# Tuning a Minibinder Against a Nucleotidyltransferase

The binder covers a patch on a nucleotidyltransferase from Acidobacteriota, made up of a long, proline-containing loop, a short helix and a strand. All structures and binding effects here come from computation and would have to be confirmed by experiment.

Target sequence: MQSLSTIIEAPLKLLRRYEVESVIIGGVAATLYGSAQLTNDLDVCYARNPANLERLADALQSVHARLRGAPEDIPFILDAETLRRGLNFAFTTDIGTLDLLGEVRGVGYYEDVLVGSVTYELFNYRFPIIDIGKLIIAKRVAGRPKDLIAIPELEAIQERQLMDRSKQA

Starting binder, 66 residues: MKYKLSKEEEKALKKIKKLFRKFLKFFEKNFNGDSRYQKDFVFNQLKKFYKGKYSDDFFEALYKSL

Here is the predicted structure of the unmutated complex.
């Protein structure tokens, strides 16, 4: 099937090209922490300030974003106002799927999600990744079977990071 | 004196309300079920889609009927 790179490279480069303020969350964040669970979508938490919404709308328009799974007769007009009035979106685009969360339940908005984020270098750009503790909270609150299954693995990863830090102290 | 919808507008109102319910159901199923934000979101999308086809009074009547 698809590798992680195939799933995330084009969407992340798009977000960087348009200077979209966002934090990597969800299954991709889990994979970057070392989770073995498979993921098919890039999830990010996006900043909702007016300038960022304009940049995000431009990015999404450039790749002809459509609401994933929407019936053909449902109209959808994509612009910054649409993003401002909405909150969370799941898109299909010319370059793959992209899920955009304005709020991560259990954690908060972009500003809350950004605090404590870990910076990863991907494709020669730096991207913030949601804190692993916040990732666990978000999965527990989401409560889907796949989210709940991921929690013990993430907790073990988190515990190993804490032990490694205490050994190096 | 209140604005009265034409017969054409009354028929359009019924059709658009059906589309509203269909779109709202889709959005609730796929976007966490916050019906307050989803109602205003869907109304705004329909207003944009039908821009220029109906009067402001029509859209006010539509909104009040939701």
């Amino acid at each position: 099937m698809q590798s992680l790179s195939t799933i995330i490279e084009a969407p992340l480069k798009l977000l960087r090209r348009y200077e979209v303020e966002s934090v990597i969350i969800g299954g991709v964040a889990a994979t970057l922490y070392g989770s073995a669970q498979l993921t098919n979508d890039l999830d990010v938490c996006y900043a909702r300030n007016p300038a960022n919404l304009e940049r995000l709308a431009d990015a999404l328009q450039s790749v002809h974003a459509r609401l994933r799974g929407a019936p053909e007769d449902i109209p959808f007009i994509l612009d910054a106002e649409t993003l401002r009035r909405g909150l969370n979106f799941a898109f299909t685009t010319d370059i793959g799927t992209l899920d955009l969360l304005g709020e991560v339940r259990g954690v908060g908005y972009y500003e809350d999600v950004l605090v404590g984020s870990v910076t990863y270098e991907l494709f020669n750009y730096r991207f913030p990744i949601i804190d692993i503790g916040k990732l666990i909270i978000a999965k527990r609150v989401a409560g889907r079977p796949k989210d709940l299954i991921a929690i013990p693995e993430l907790e073990a990863i988190q515990e190993r990071q804490l032990m490694d830090r205490s050994k190096q102290a | 004196m209140k604005y009265k919808l034409s017969k054409e507008e009354e028929k359009a109102l019924k059709k658009i309300k059906k589309l509203f319910r269909k779109f709202l159901k889709f959005f609730e199923k796929n976007f966490n079920g916050d019906s307050r934000y989803q109602k205003d979101f869907v109304f705004n999308q329909l207003k944009k889609f039908y821009k220029g086809k109906y009067s402001d009074d029509f859209f006010e009547a539509l909104y009040k009927s939701l």

The binder's first helix lies along the target loop from Leu67 to Pro75, while its second reaches from Pro75 to Phe89. Each mutant is built on the running best and compared with it. Replaced residues always belong to the binder, and their contact partners to the target.

## Mutant 1

What happens with arginine in place of Lys18, tryptophan in place of Phe23 and tyrosine in place of Phe31?

Prediction: The modelled interaction gets much stronger, making this the running best. In the first helix, Trp23 keeps Ile74 and Pro75, adds Leu67 and Phe76, and hydrogen-bonds to the Pro75 backbone. In the binder's loop, Tyr31 trades packing for a hydrogen bond to the Ala90 backbone. Position 18 makes no steady contact. Aromatics able to donate hydrogen bonds may suit this exposed backbone, though no replacement is isolated.

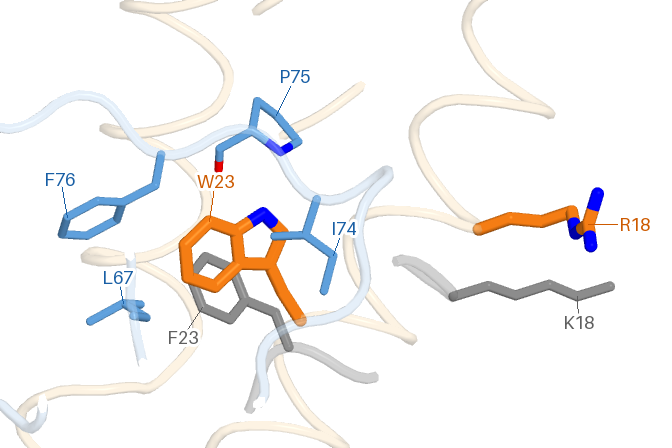
Tryptophan in place of Phe23 and arginine in place of Lys18, with target Leu67, Ile74, Pro75 and Phe76; old side chains are gray, new ones orange and target residues blue. These views use one predicted model apiece and draw its polar contacts as dashes; a bond that most other predictions lack is treated as absent in the text.

## Mutant 2

What follows from leucine in place of Phe26 and methionine in place of Arg36?

Prediction: Predicted affinity decreases sharply, and the mutant is dropped. Phe26, in the first helix, covers Leu67, Gly69, Ala70 and Pro71, whereas leucine reaches only Leu67 and Ala70. Met36, in the second helix, loses arginine's contacts with Gly86 and Leu87. Either change could contribute.

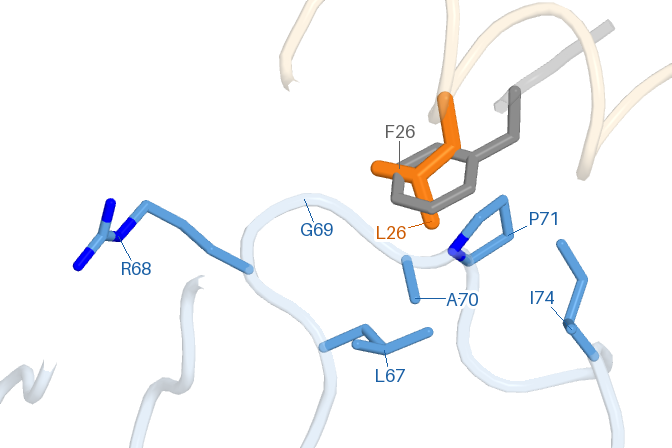
Leucine in place of Phe26, beside target Leu67 through Pro71 and Ile74.

## Mutant 3

How does the binder fare with serine in place of Tyr31, tryptophan in place of Phe41 and alanine in place of Gln45?

Prediction: The set is predicted to impair binding severely and is discarded. No reliable pose emerges, so the new contacts are unknown. Alanine cannot reproduce Gln45's hydrogen bonds to Thr82 and the Ile77 backbone, and tryptophan may crowd Phe41's site against Phe76, Thr82 and Arg85.

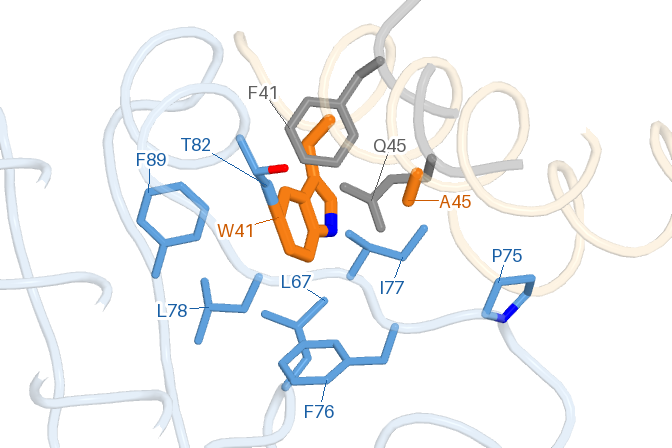
Tryptophan in place of Phe41 and alanine in place of Gln45, with target residues including Phe76, Ile77, Thr82 and Phe89.

## Mutant 4

What about tyrosine in place of Phe26, tryptophan in place of Arg36 and isoleucine in place of Lys48?

Prediction: The modelled interaction gets much weaker, so the running best stands. Tyr26 retains the ring's packing and adds a hydrogen bond to the Arg68 backbone, while Trp36 loses steady contact. In the second helix, Ile48 keeps Ile77 but gives up salt bridges to Asp79 and Glu81 and a hydrogen bond to Thr82, a plausible cause.

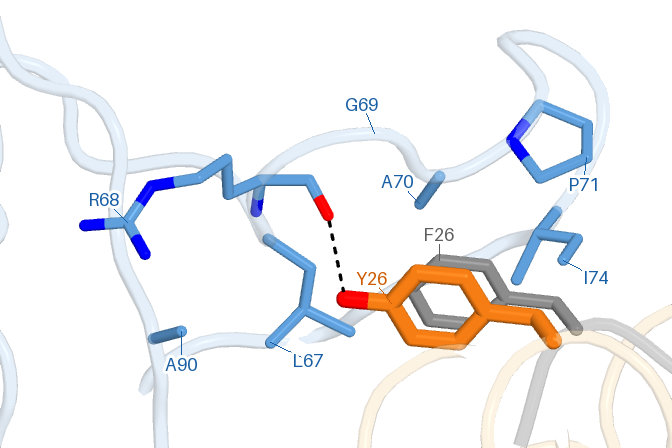
Tyrosine in place of Phe26, with target Leu67 through Pro71, Ile74 and Ala90.

## Mutant 5

What comes of leucine in place of Phe26, histidine in place of Arg36 and valine in place of Leu46?

Prediction: Predicted affinity decreases greatly, and nothing is kept. Leu26 reaches only Gly69 and Ala70, His36 has no lasting partner, and Val46 loses a faint touch on Pro75. Leucine again covers less of the loop, but its effect remains entangled with the others.

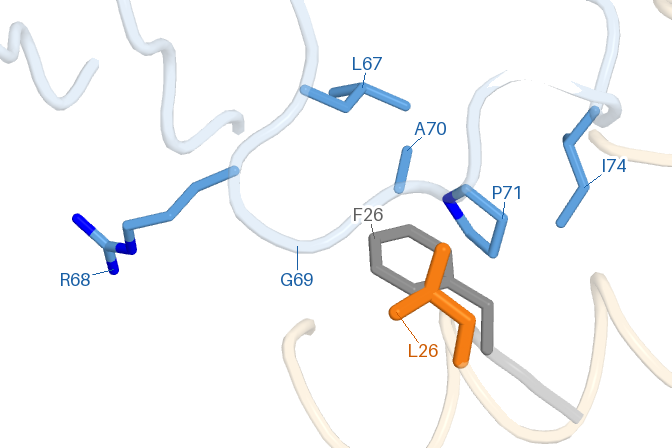
Leucine in place of Phe26, near target Leu67, Gly69, Ala70 and Pro71.

## Mutant 6

What does leucine in place of Tyr37 do?

Prediction: Predicted affinity is essentially unchanged, and tyrosine stays. From the second helix, Tyr37 packs against Gly86 and Phe89 and hydrogen-bonds to the backbone of Leu87 and Asn88. Leucine only grazes this area, suggesting that those contacts add little.

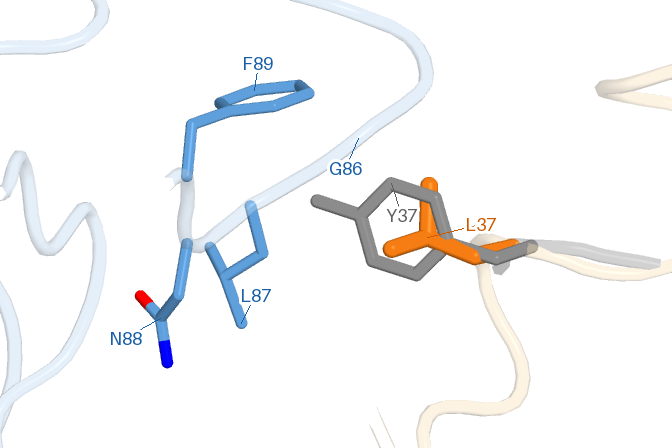
Leucine in place of Tyr37, beside target Gly86, Leu87, Asn88 and Phe89.

## Mutant 7

And arginine in place of Tyr37?

Prediction: The modelled interaction gets weaker, so arginine is rejected. It merely brushes Leu87, and the binder's Arg36 loses its hydrogen bond to Gly86. Since leucine also sheds tyrosine's hydrogen bonds, the added positive charge is the likelier problem.

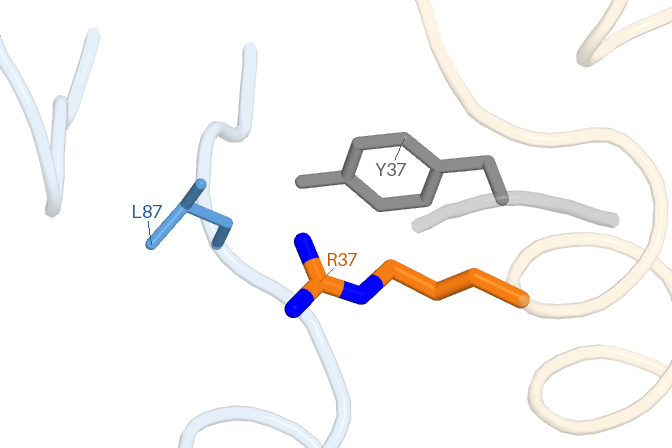
Arginine in place of Tyr37 near target Leu87, with the old binder overlaid on the new pose.

## Mutant 8

What results from methionine in place of Phe27 and arginine in place of Lys48?

Prediction: The pair is predicted to improve binding and becomes the running best. Methionine loosens position 27's contact with Leu67. Arg48 preserves lysine's interactions and adds packing against Glu81, while the binder's Asn44 gains a hydrogen bond to Arg85. Arginine's broad charged group may suit the acidic patch, although the replacements are not tested separately.

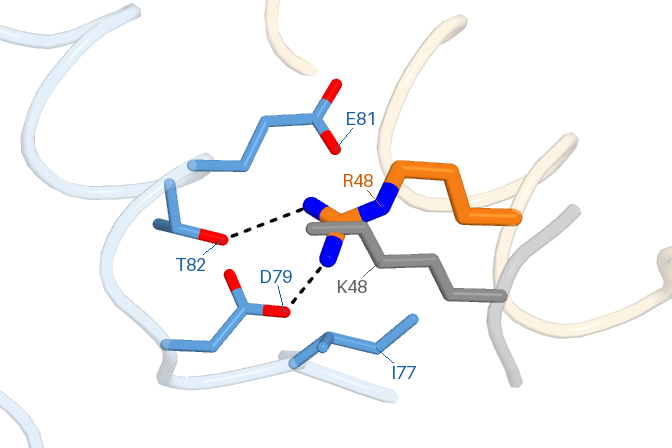
Arginine in place of Lys48, with target Ile77, Asp79, Glu81 and Thr82.

## Mutant 9

What is the effect of glutamate in place of Phe26?

Prediction: Predicted affinity decreases steeply, and phenylalanine is retained. Its packing across Leu67, Gly69, Ala70 and Pro71 shrinks to a faint contact with Gly69. This largely nonpolar stretch appears to favor a broad ring over a charged group that prefers water.

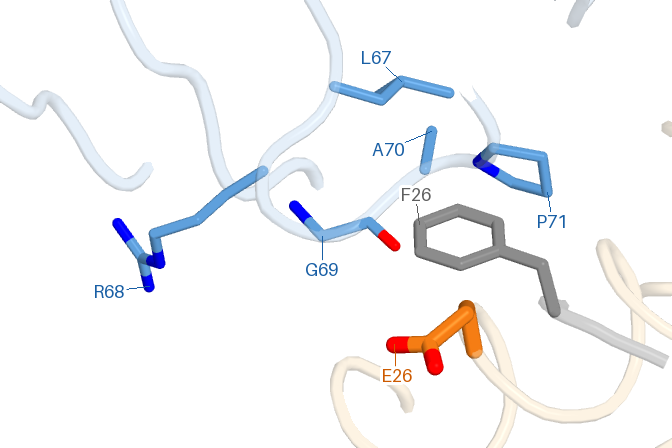
Glutamate in place of Phe26, beside target Leu67 through Pro71.

## Mutant 10

How does tryptophan in place of Lys22 fare?

Prediction: It is predicted to impair binding and is set aside. In the first helix, tryptophan packs against Ala70, Pro71 and Ile74 but forfeits lysine's salt bridge to Asp73. The binder's Phe26 also loses Pro71. The extra bulk apparently fails to repay these losses.

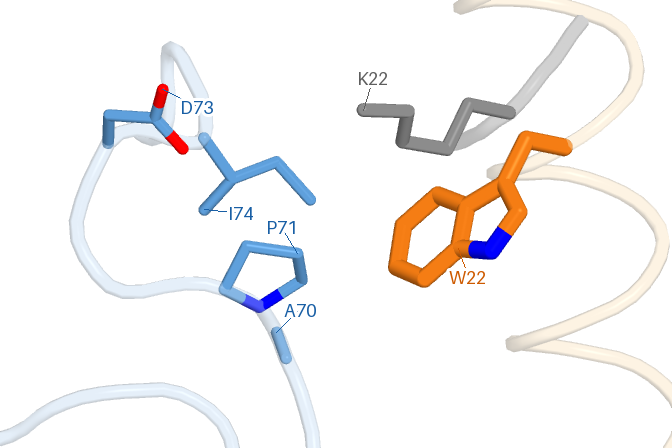
Tryptophan in place of Lys22, with target Ala70, Pro71, Asp73 and Ile74.

## Mutant 11

What happens with arginine in place of Asn44, histidine in place of Arg48 and tyrosine in place of Phe49?

Prediction: The modelled interaction gets far weaker, and the mutant is discarded. Without a dependable pose, explanations are tentative. Arg44 could repel Arg85, and the shorter, mostly neutral histidine is a poor partner for Asp79 and Glu81. Whether tyrosine keeps Phe49's packing on Pro75 and Ile77 is unknown.

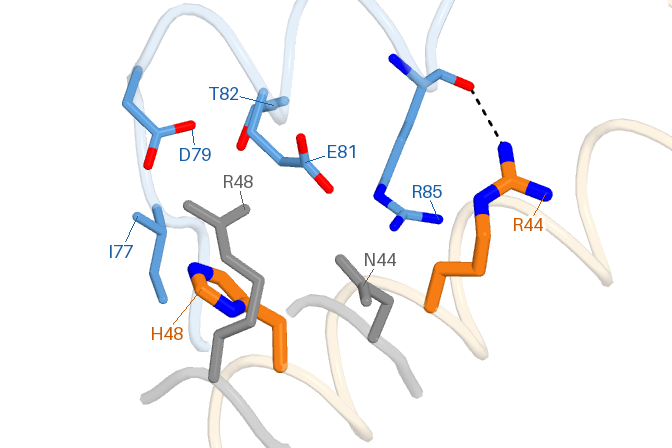
Histidine in place of Arg48 and arginine in place of Asn44, with target Ile77, Asp79, Glu81, Thr82 and Arg85.

## Mutant 12

What does lysine in place of Arg36 change?

Prediction: Predicted affinity increases, giving a new running best. Arg36 hydrogen-bonds to the Gly86 backbone but sits close to the target's own Arg48. Lysine makes no steady contact, so relief of that repulsion may outweigh the lost bond. Methionine, tryptophan and histidine also escape it in earlier mutants, where accompanying replacements could mask any benefit.

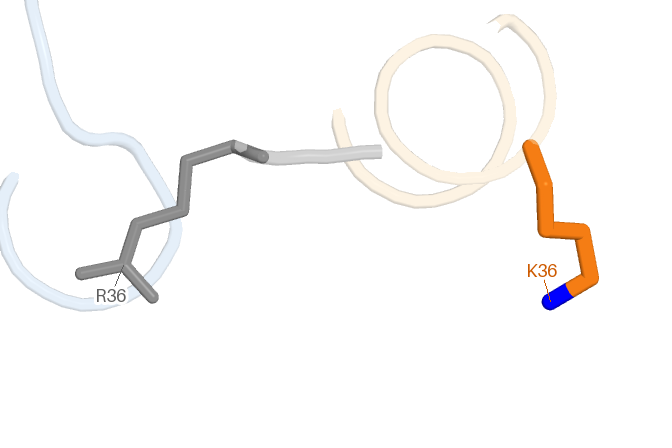
Lysine in place of Arg36, with the old binder overlaid on the new pose and no target residue near enough to draw.

## Mutant 13

What follows from alanine in place of Lys22 and phenylalanine in place of Leu46?

Prediction: The modelled interaction gets weaker, and neither is adopted. Ala22 still meets Pro71 but cannot pair with Asp73, while Phe46 rests on Pro75 as leucine does. The missing salt bridge is a likely contributor, consistent with mutant 10.

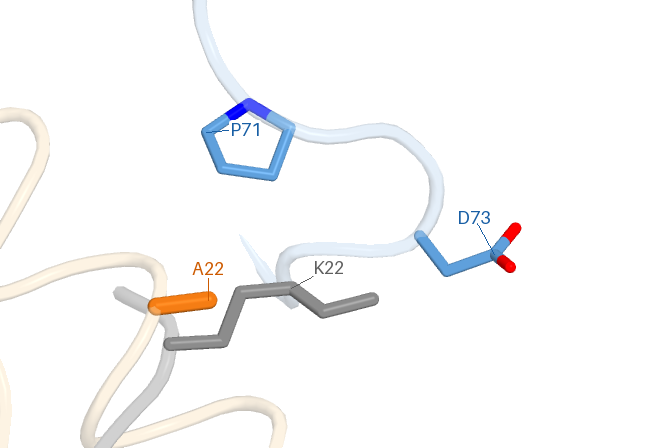
Alanine in place of Lys22, near target Pro71 and Asp73.

## Mutant 14

What about histidine in place of Tyr31 and valine in place of Phe49?

Prediction: Predicted affinity decreases, leaving the running best unchanged. His31 loses tyrosine's packing against Phe89 and hydrogen bond to Ala90, perhaps through shorter reach. Val49 still contacts Pro75 and Ile77, though its smaller size may also matter.

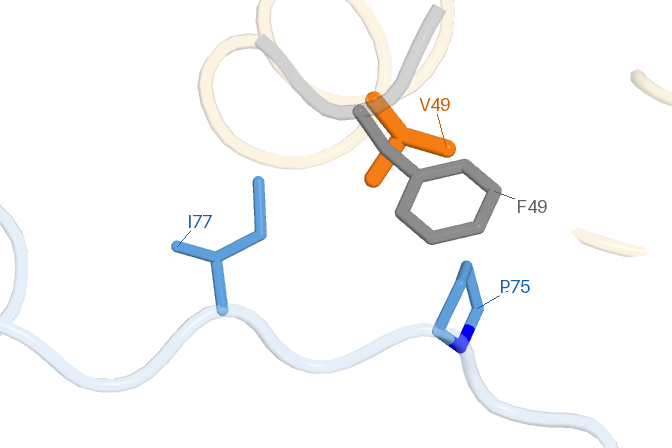
Valine in place of Phe49, with target Pro75 and Ile77.

## Mutant 15

What comes of phenylalanine in place of Tyr37, leucine in place of Arg48 and leucine in place of Phe49?

Prediction: Together they are predicted to impair binding greatly and are dropped. No trustworthy pose is found. Tyr37 has no steady partner in the running best, so suspicion falls on the other positions, especially 48, where leucine cannot pair with Asp79.

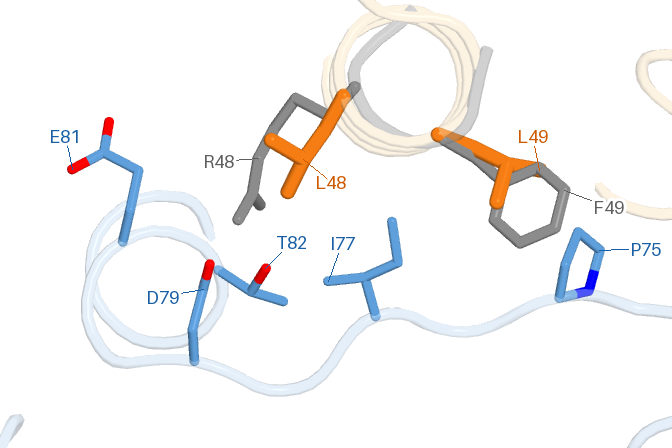
Leucine in place of both Arg48 and Phe49, with target Pro75, Ile77, Asp79, Glu81 and Thr82.

## Mutant 16

What results from leucine in place of Arg48 and tyrosine in place of Phe49?

Prediction: The modelled interaction gets much weaker, and the pair is rejected. Tyr49 keeps Pro75 and Ile77, but Leu48 retains only Ile77, losing the Asp79 salt bridge, Glu81 packing and Thr82 hydrogen bond. As in mutant 4, this suggests that hydrophobic contact alone is insufficient here.

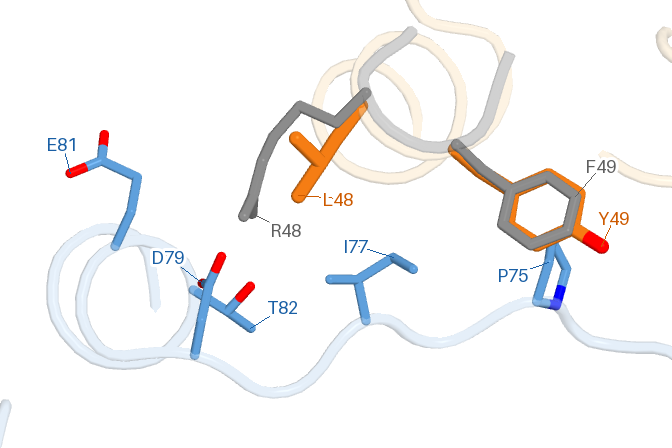
Leucine in place of Arg48 and tyrosine in place of Phe49, with target Pro75, Ile77, Asp79, Glu81 and Thr82.

## Mutant 17

What happens with arginine in place of Tyr31, glutamine in place of Tyr37 and leucine in place of Phe41?

Prediction: Predicted affinity decreases sharply, and the running best stands. Arg31 loses Phe89 and Ala90 and approaches the like-charged Arg105. Gln37 skims Arg85 and Leu87, while Leu41 keeps Thr82 and Arg85 but loses Gly86 and Phe89. Repulsion and reduced packing may both contribute.

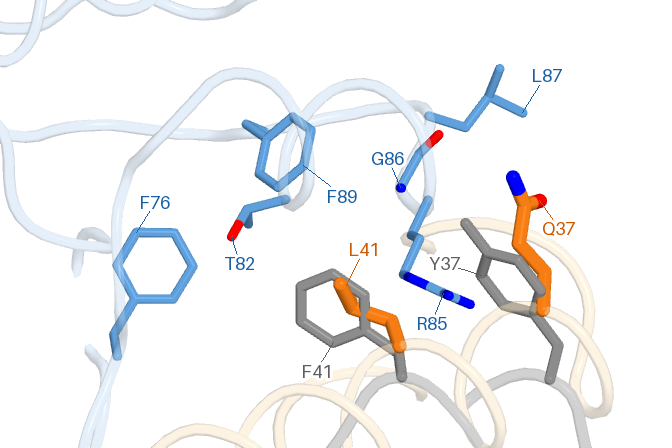
Leucine in place of Phe41 and glutamine in place of Tyr37, with target residues including Thr82, Arg85, Leu87 and Phe89.

## What this target wants

The best design is mutant 12, which also carries the replacements from mutants 1 and 8. Its interface is confidently modelled, and its predicted affinity is far above that of the start.

Final binder: MKYKLSKEEEKALKKIKRLFRKWLKFMEKNYNGDSKYQKDFVFNQLKRFYKGKYSDDFFEALYKSL

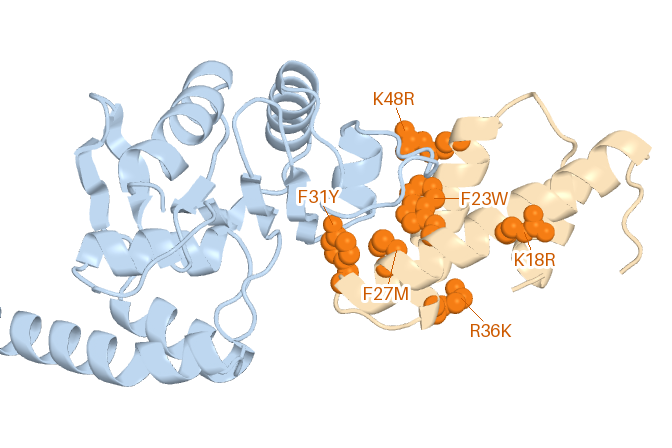
The final complex, with the target pale blue, the binder pale orange and side chains that differ from the start as orange spheres.

The predictions favor aromatic coverage of the target's loop, with binder Phe26 across Leu67 to Pro71, Trp23 on Ile74 to Phe76, and Phe49 on Pro75 and Ile77. Toward the strand, they favor Phe41 against Thr82, Arg85 and Phe89, and Tyr31 reaching the Ala90 backbone. Of these, only position 26 is tested alone.

They also favor positive charges facing the target's acids, with binder Lys22 at Asp73 and Arg48 at Asp79 and Glu81. Nearby, the binder's Gln45 hydrogen-bonds to Ile77 and Thr82, and its Asn44 to Arg85.

The predictions argue against shrinking the aromatic contacts, putting glutamate at 26, removing the charge at 22 or 48, and placing arginine at 36 or 37, or possibly at 31 or 44.